# Reshaping a nanobody interface, side chain by side chain

The target is a putative inner membrane protein from Pseudomonadota, or possibly one domain of it, and the binder is a nanobody. Every structure and binding outcome here comes from computation rather than experiment.

Target sequence: MTPRTTALAFLGHLAEGAPDRAAALLAPDAVMTFPGGATFRDLAELAAWSAPRYARIAKRIERAEESAGAVYVSGTLEGAWPDGTPFSGIRFIDRFEVADGLILRQEVWNDMAEHRP

Starting nanobody: QVQLVESGGGLVQAGGSLRLSCAASGRGFSDYSMGWFRQAPGKEREFVAAIRFIDGSTYYADSVKGRFTISRDNAKNTVYLQMNSLKPEDTAVYYCAAMLVGYGDYKRAEWYNYWGQGTQVTVSS

The predicted pose of the binder on its target:
Amino acid sequence: MTPRTTALAFLGHLAEGAPDRAAALLAPDAVMTFPGGATFRDLAELAAWSAPRYARIAKRIERAEESAGAVYVSGTLEGAWPDGTPFSGIRFIDRFEVADGLILRQEVWNDMAEHRP
Amino acid sequence: QVQLVESGGGLVQAGGSLRLSCAASGRGFSDYSMGWFRQAPGKEREFVAAIRFIDGSTYYADSVKGRFTISRDNAKNTVYLQMNSLKPEDTAVYYCAAMLVGYGDYKRAEWYNYWGQGTQVTVSS
């Protein structure tokens, strides 16, 4: 798998509710950094951090590019806030570092703070 | 970015077969999940079939299951829809579509990033 395909597969497995398959794409010491600098080393920790922040969320991926040794995936978020109010069109970009078919690092930026009710 | 062009449509008798092709140009074809949708006059566009980029898993609308087969040839940047046992209700414009990430929302047309112009399939009784 290419680095680009690895990053897309990881996001796809998460979106399909297959976290064990997503976790298999993480290097043992992988680090995932989310907006506000929140940092996680496993998907269960990330899920716990995410749980109170929205009821559901999905990434509508518009671009995925490999550049300068990294993979950049961007698009918009859609979903629902914890009270069930829908949202869409919130911009995001993920940066992945990938080696030997495994994700070493994921960094996530988005505009959710600008859209919080 | 990918550009999609459908071909292979036409007029066919009920019970007949037809094979649609969708040629893709642009980079990264193998990283797209591909789908077929169709739209009959006066109706909303409906999901027909999809194939995931990750593992090649296939999905079909109930109305075509067992009669239609989606496949892909990454070497030729092409996706196919083999339509067997055609019925008059299969008459529609068929659209090829591409989604950059192949996850379970393959039935929702709004999740597909790129679309072809469509090819007409007409099934006569």
């Amino acid at each position: 798998m290419t680095p680009r395909t690895t990053a897309l597969a990881f996001l796809g497995h998460l979106a399909e509710g297959a976290p064990d398959r997503a976790a298999a794409l993480l290097a043992p010491d992988a680090v995932m950094t989310f907006p506000g600098g929140a940092t996680f080393r496993d998907l269960a920790e990330l899920a716990a951090w995410s749980a109170p922040r929205y009821a559901r969320i999905a990434k509508r991926i518009e671009r995925a590019e490999e550049s300068a040794g990294a993979v950049y995936v961007s698009g918009t978020l859609e979903g629902a806030w914890p009270d069930g109010t829908p949202f869409s069109g919130i911009r995001f970009i993920d940066r992945f570092e990938v080696a030997d078919g495994l994700i070493l690092r994921q960094e996530v930026w988005n505009d959710m703070a600008e859209h919080r009710p | 970015q990918v550009q999609l062009v459908e071909s292979g449509g036409g007029l066919v008798q009920a019970g007949g077969s037809l094979r649609l092709s969708c040629a893709a140009s642009g980079r990264g074809f193998s990283d797209y999940s591909m789908g077929w949708f169709r739209q009959a006059p006066g109706k909303e566009r409906e999901f027909v079939a999809a194939i995931r980029f990750i593992d090649g898993s296939t999905y079909y609308a109930d109305s075509v299951k067992g009669r239609f087969t989606i496949s892909r040839d990454n070497a030729k940047n092409t996706v196919y829809l083999q339509m067997n046992s055609l019925k008059p209700e299969d008459t529609a414009v068929y659209y090829c579509a591409a989604m950059l990430v192949g996850y379970g929302d393959y039935k929702r047309a709004e999740w597909y990033n790129y679309w072809g112009q469509g090819t007409q399939v007409t099934v006569s009784s």

Numbering runs sequentially along each chain, not by an antibody scheme.

The starting design spans a helix and a strand surface of the target. On the helix, the binder's Asp31 (CDR1) forms a salt bridge with Arg4, while in CDR2, Phe53 rests on Leu8 and Arg52 pairs with Glu16. CDR3 covers the strands: its Leu100 and Val101 lean on the target's Ile61, Trp111 lies across Ala58, Lys59, Arg60 and Glu78, and Arg108 pairs with Glu78.

Each design is compared with the parent sequence, meaning the best one so far.

## 1. F53V, Y103E and N113S

After F53V, Y103E and N113S, the binder is predicted to hold the target far more loosely than the parent sequence does. No reliable pose emerges. In the parent, Phe53 covers the target's Leu8, Tyr103 lies against Gly12 and Ala15, and Asn113 hydrogen-bonds to the Ile61 backbone. Losing two aromatic rings plausibly hurts, but no single replacement can be blamed.

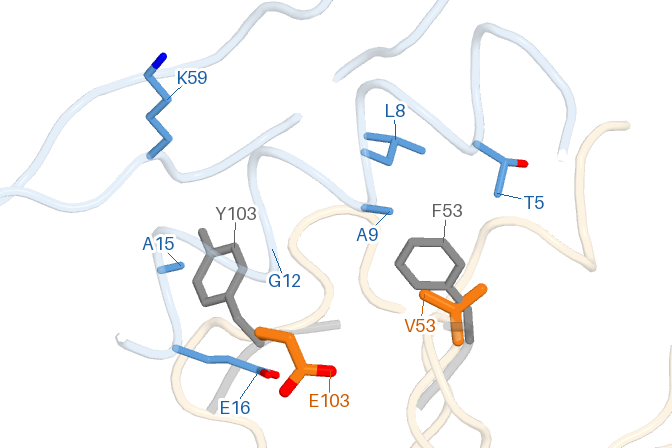
Y103E and F53V laid onto the parent's pose, with old side chains gray, new ones orange, and target residues including Leu8, Gly12 and Ala15 blue. Here and below, any dashes link polar atoms that lie close in one sampled model; only those that persist from model to model count as bonds in the text.

## 2. D31F, G104L and N113S

Applied together, D31F, G104L and N113S are predicted to be highly detrimental to binding. Again the binder cannot be placed with confidence. Phenylalanine cannot reproduce Asp31's bonds to the target's Arg4 and Thr5, leucine may restrict the loop at Gly104, and serine shortens Asn113's reach. Any of these could contribute.

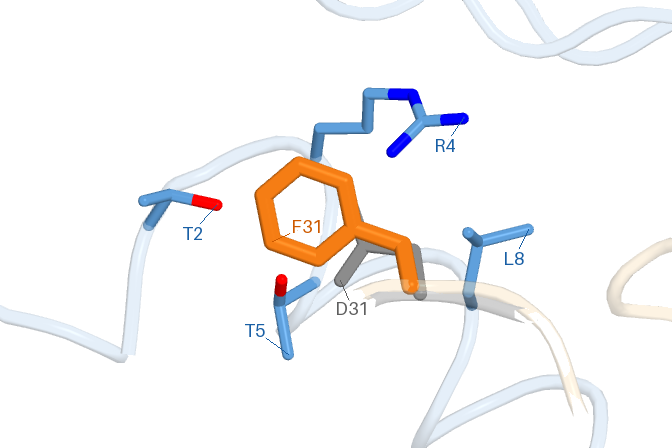
D31F laid onto the parent's pose, beside the target's Arg4, Thr5 and Leu8.

## 3. V101G

The V101G variant is expected to show much stronger binding than the parent sequence. Valine sits against the target's Ile61, whereas glycine only grazes Leu8. Since giving up a contact helps, the likely benefit is room or backbone freedom for CDR3 to settle. V101G is carried forward.

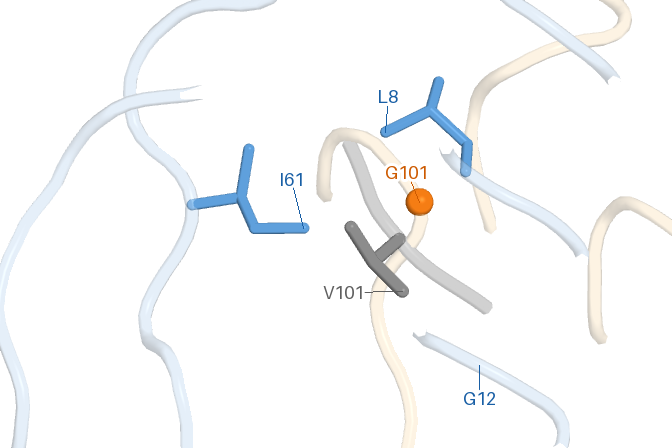
V101G near the target's Leu8, Gly12 and Ile61.

## 4. G101Y, D105E and W111Q

The variant with G101Y, D105E and W111Q is predicted to lose a great deal of affinity. Tyr101 reaches the target's Leu8, Ile61, Arg63 and Ala64. Glu105 forms a salt bridge with the target's Arg56 but approaches the like-charged Glu78, and Gln111 trades tryptophan's broad packing for a hydrogen bond to Glu78.

The pose shifts, bringing the binder's Arg108 near the positive Arg56 and costing Asp31 contacts with the helix. The new interactions apparently cannot pay for the disruption.

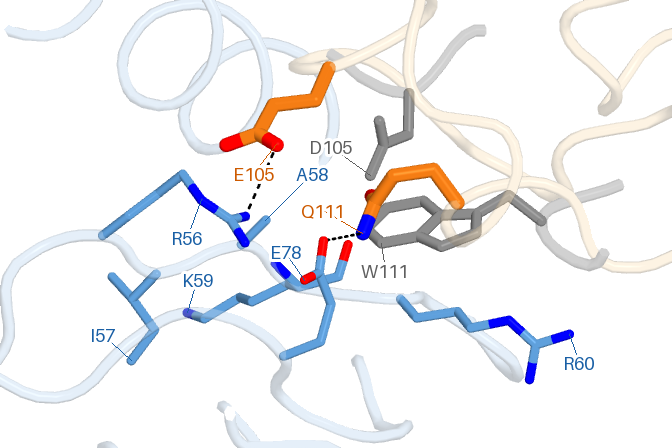
W111Q and D105E beside the target's Arg56, Ala58, Arg60 and Glu78.

## 5. G101R

Think of G101R as a large predicted downgrade to binding. With no trustworthy pose, the reason is an inference: a long, charged side chain probably cannot fit where glycine skims the target's Leu8.

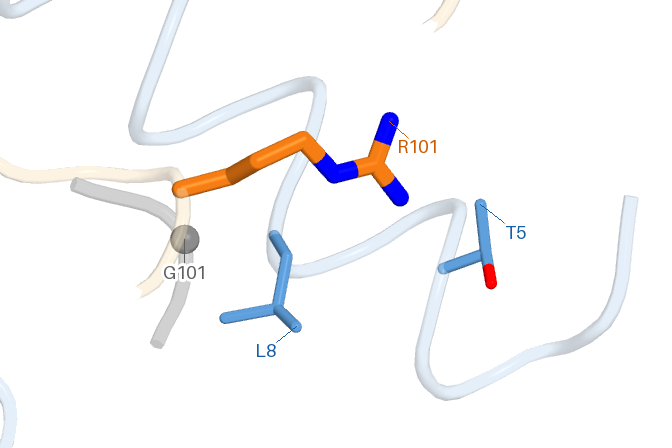
G101R near the target's Thr5 and Leu8.

## 6. D55G, Y103N and D105S

In terms of computed binding, the combination of D55G, Y103N and D105S is an improvement over the parent sequence. Where Tyr103 lies on the target's Gly12 and Ala15, Asn103 hydrogen-bonds to the Lys59 backbone and nestles against Ile61. A small amide is well suited to exposed strand backbone. The binder's Tyr106 also gains a hydrogen bond to the target's Glu16.

Gly55 gives up a faint touch on the target's Arg21, and position 105 has no stable contact before or after. The credit cannot be divided, and all three replacements are kept.

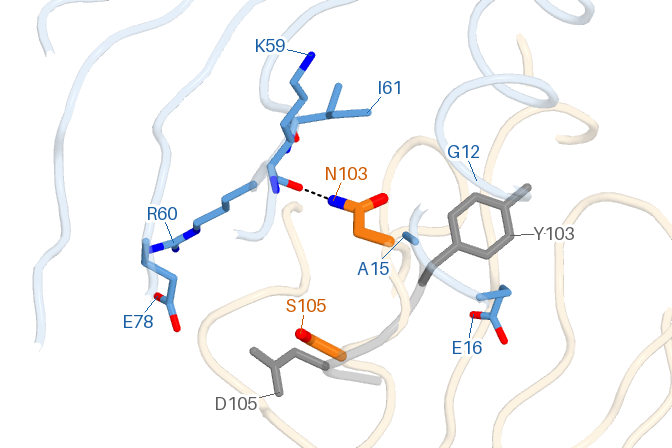
Y103N and D105S with the target's Gly12, Ala15, Glu16, Lys59 and Ile61.

## 7. G101F

After G101F, the modelled binder grips the target far more loosely than the parent sequence does. The new ring covers the target's Leu8 and Ala9, but the binder's Phe53 loses its packing with Leu8, Asp31 with Thr5, and Leu100 with Ala64. Phenylalanine seems to win its place by displacing others.

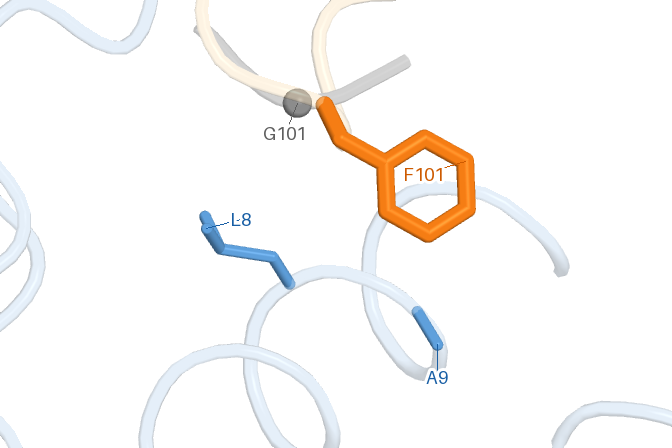
G101F beside the target's Leu8 and Ala9.

## 8. D31W

Applied to this binder, D31W is predicted to be severely detrimental to binding. No dependable pose is found. Aspartate offers a negative charge to the target's Arg4 and a hydrogen bond to Thr5, while also touching Leu8. Bulky, neutral tryptophan cannot form that salt bridge and may simply not fit.

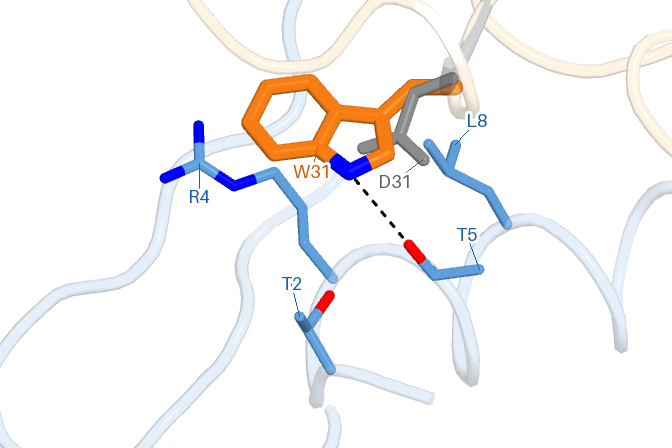
D31W beside the target's Arg4, Thr5 and Leu8.

## 9. N103F

The N103F variant is expected to bind more weakly than the parent sequence. Phe103 turns to the target's Ala15 and Glu16, abandoning asparagine's contacts with Lys59 and Ile61. The binder's Tyr106 loses its hydrogen bond to Glu16, so the ring's packing appears a poor exchange.

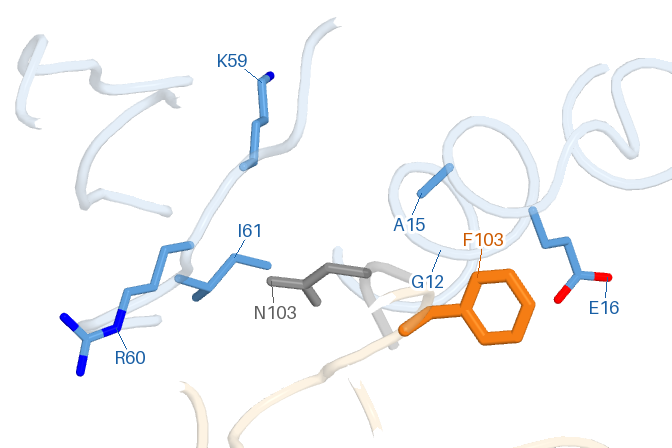
N103F with the target's Ala15, Glu16, Lys59 and Ile61.

## 10. G101S

The G101S variant is computed to lose affinity sharply. Serine only brushes the target's Leu8 and Ile61, yet the binder's Leu100 leaves Ala64, and Tyr106 and Asn113 lose their hydrogen bonds to the target. Even a small side chain here seems to unsettle the rest of CDR3.

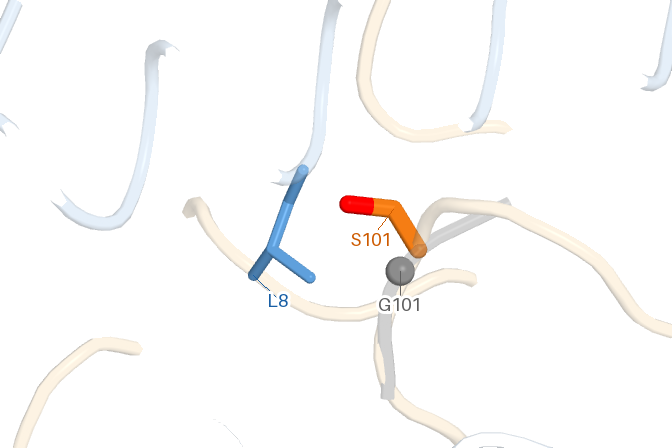
G101S near the target's Leu8.

## 11. N103L

Think of N103L as a downgrade to predicted binding. Leucine is close to asparagine in size and meets the target's Leu11, Gly12, Lys59 and Ile61, but its side chain cannot hydrogen-bond. The link between the binder's Tyr106 and the target's Glu16 also breaks again. Polar interactions appear to matter more here than extra hydrophobic contact.

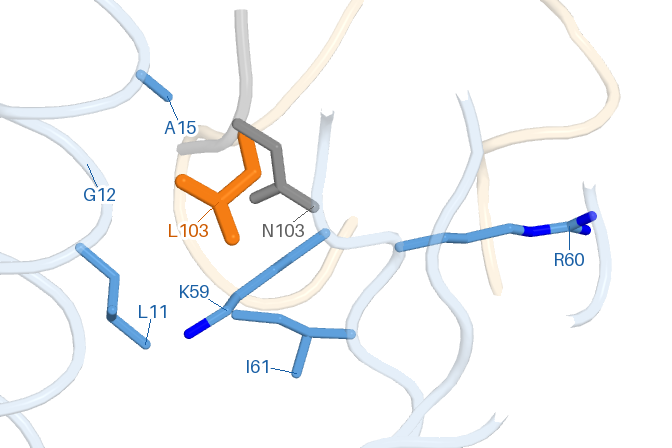
N103L among the target's Leu11, Gly12, Lys59 and Ile61.

## 12. N113Y

In terms of modelled binding, N113Y is a step backward from the parent sequence. Tyrosine rests on the target's Glu62 in place of asparagine's hydrogen bond to the Ile61 backbone. The binder's Asn103 also loses its bond to Lys59, suggesting a poorer fit along the strand.

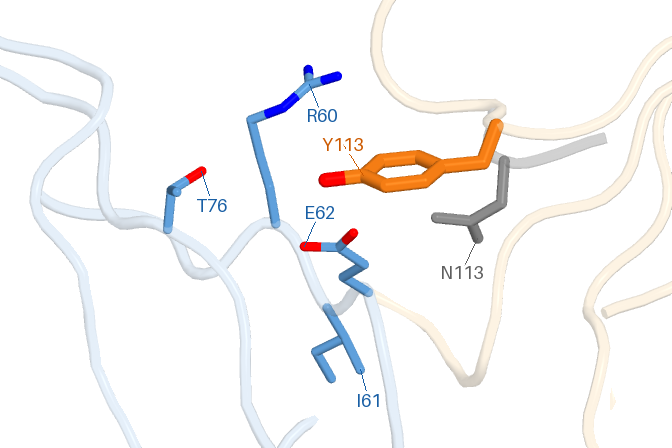
N113Y beside the target's Arg60, Ile61 and Glu62.

## 13. Y32L, G101N and N103D

After Y32L, G101N and N103D, the binder is predicted to hold on more loosely than the parent sequence. Asn101 hydrogen-bonds to the backbone of the target's Lys59 and Ile61, while Asp103 moves to Ala15 and Tyr106 loses Glu16. In CDR1, Leu32 drops a faint contact with the target's Arg4, and Arg27 replaces Asp31 in packing against it. The new backbone bonds seem insufficient, though the replacements' effects cannot be separated.

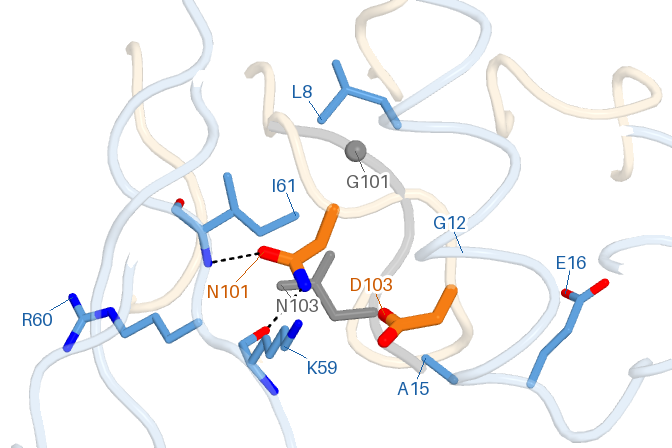
N103D and G101N with the target's Ala15, Lys59 and Ile61.

## 14. G101A

G101A is predicted to be strongly detrimental to binding. The added methyl group touches the target's Leu8, but the binder's Leu100 loses Ala64, Tyr106 loses Glu16, and Asn103 switches its backbone partner from Lys59 to Ile61. So large a cost for so small an addition suggests that the loop needs glycine's compactness or its unusual backbone angles.

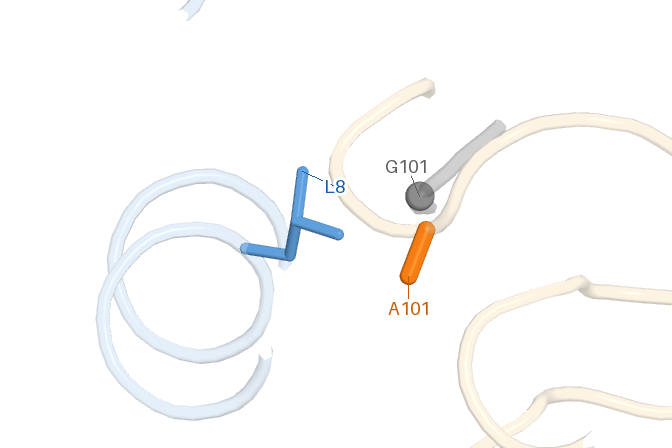
G101A beside the target's Leu8.

## 15. Y59F

The Y59F variant is expected to bind on par with the parent sequence. Removing the hydroxyl from the binder's Tyr59 removes a hydrogen bond to the target's Glu16. That bond appears dispensable, perhaps because Tyr106 also engages Glu16. The parent stays unchanged.

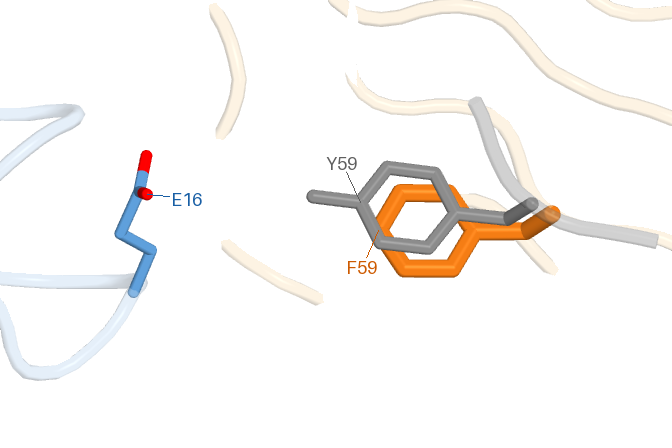
Y59F near the target's Glu16.

## 16. S33N

The S33N variant is predicted to gain affinity. Neither serine nor asparagine makes a lasting target contact here. Elsewhere, the binder's Asn103 moves its hydrogen bond from the target's Lys59 to Ile61, Asn113 loses its own bond to Ile61, and Trp111 lifts off Ala58. These contacts do not explain the gain. S33N is kept.

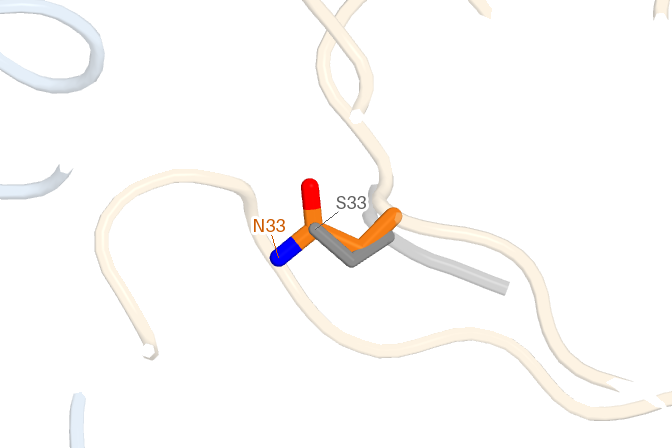
S33N, with no target residue close enough to draw.

## The best design

Design 16 is the overall best, carrying S33N, D55G, V101G, Y103N and D105S. Its predicted binding is far better than the starting design's, and its interface is modelled with confidence.

Final nanobody: QVQLVESGGGLVQAGGSLRLSCAASGRGFSDYNMGWFRQAPGKEREFVAAIRFIGGSTYYADSVKGRFTISRDNAKNTVYLQMNSLKPEDTAVYYCAAMLGGNGSYKRAEWYNYWGQGTQVTVSS

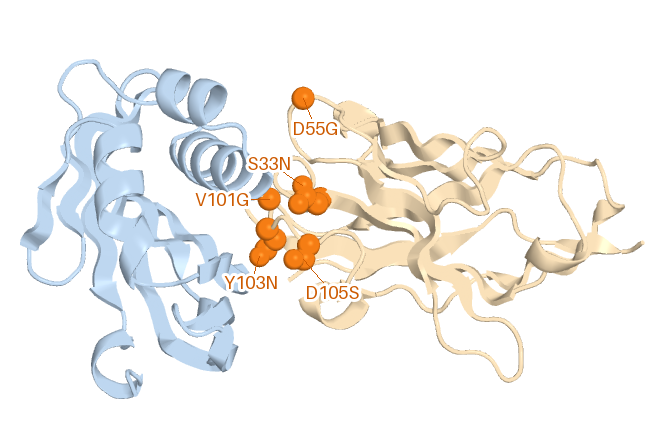
The final complex, with the target pale blue, the binder pale orange, and side chains that differ from the start as orange spheres.

## What this target wants from a binder

On the target's helix, the predictions favor a small acid, the binder's Asp31, facing Arg4 and Thr5. The best design also lays hydrophobic Phe53 and Ile54 over the Leu8 and Ala9 patch, and offers Tyr106's hydroxyl to Glu16. The hydroxyl of Tyr59 looks optional.

Along the strands, the predictions favor asparagine at binder position 103, where it can bond to target backbone. Around it, Leu100 covers the target's Ile61 and Arg63, Glu110 makes a backbone hydrogen bond to Arg60, Trp111 supplies a broad aromatic face, and Arg108 pairs with Glu78, although none of these four is tested alone. Asparagine also beats serine at binder position 33, for unclear reasons.

Above all, the predictions favor glycine at binder position 101. They argue against adding a side chain there, and against tryptophan at 31, phenylalanine or leucine at 103, and tyrosine at 113. On this surface, extra packing at one position often costs contacts at others.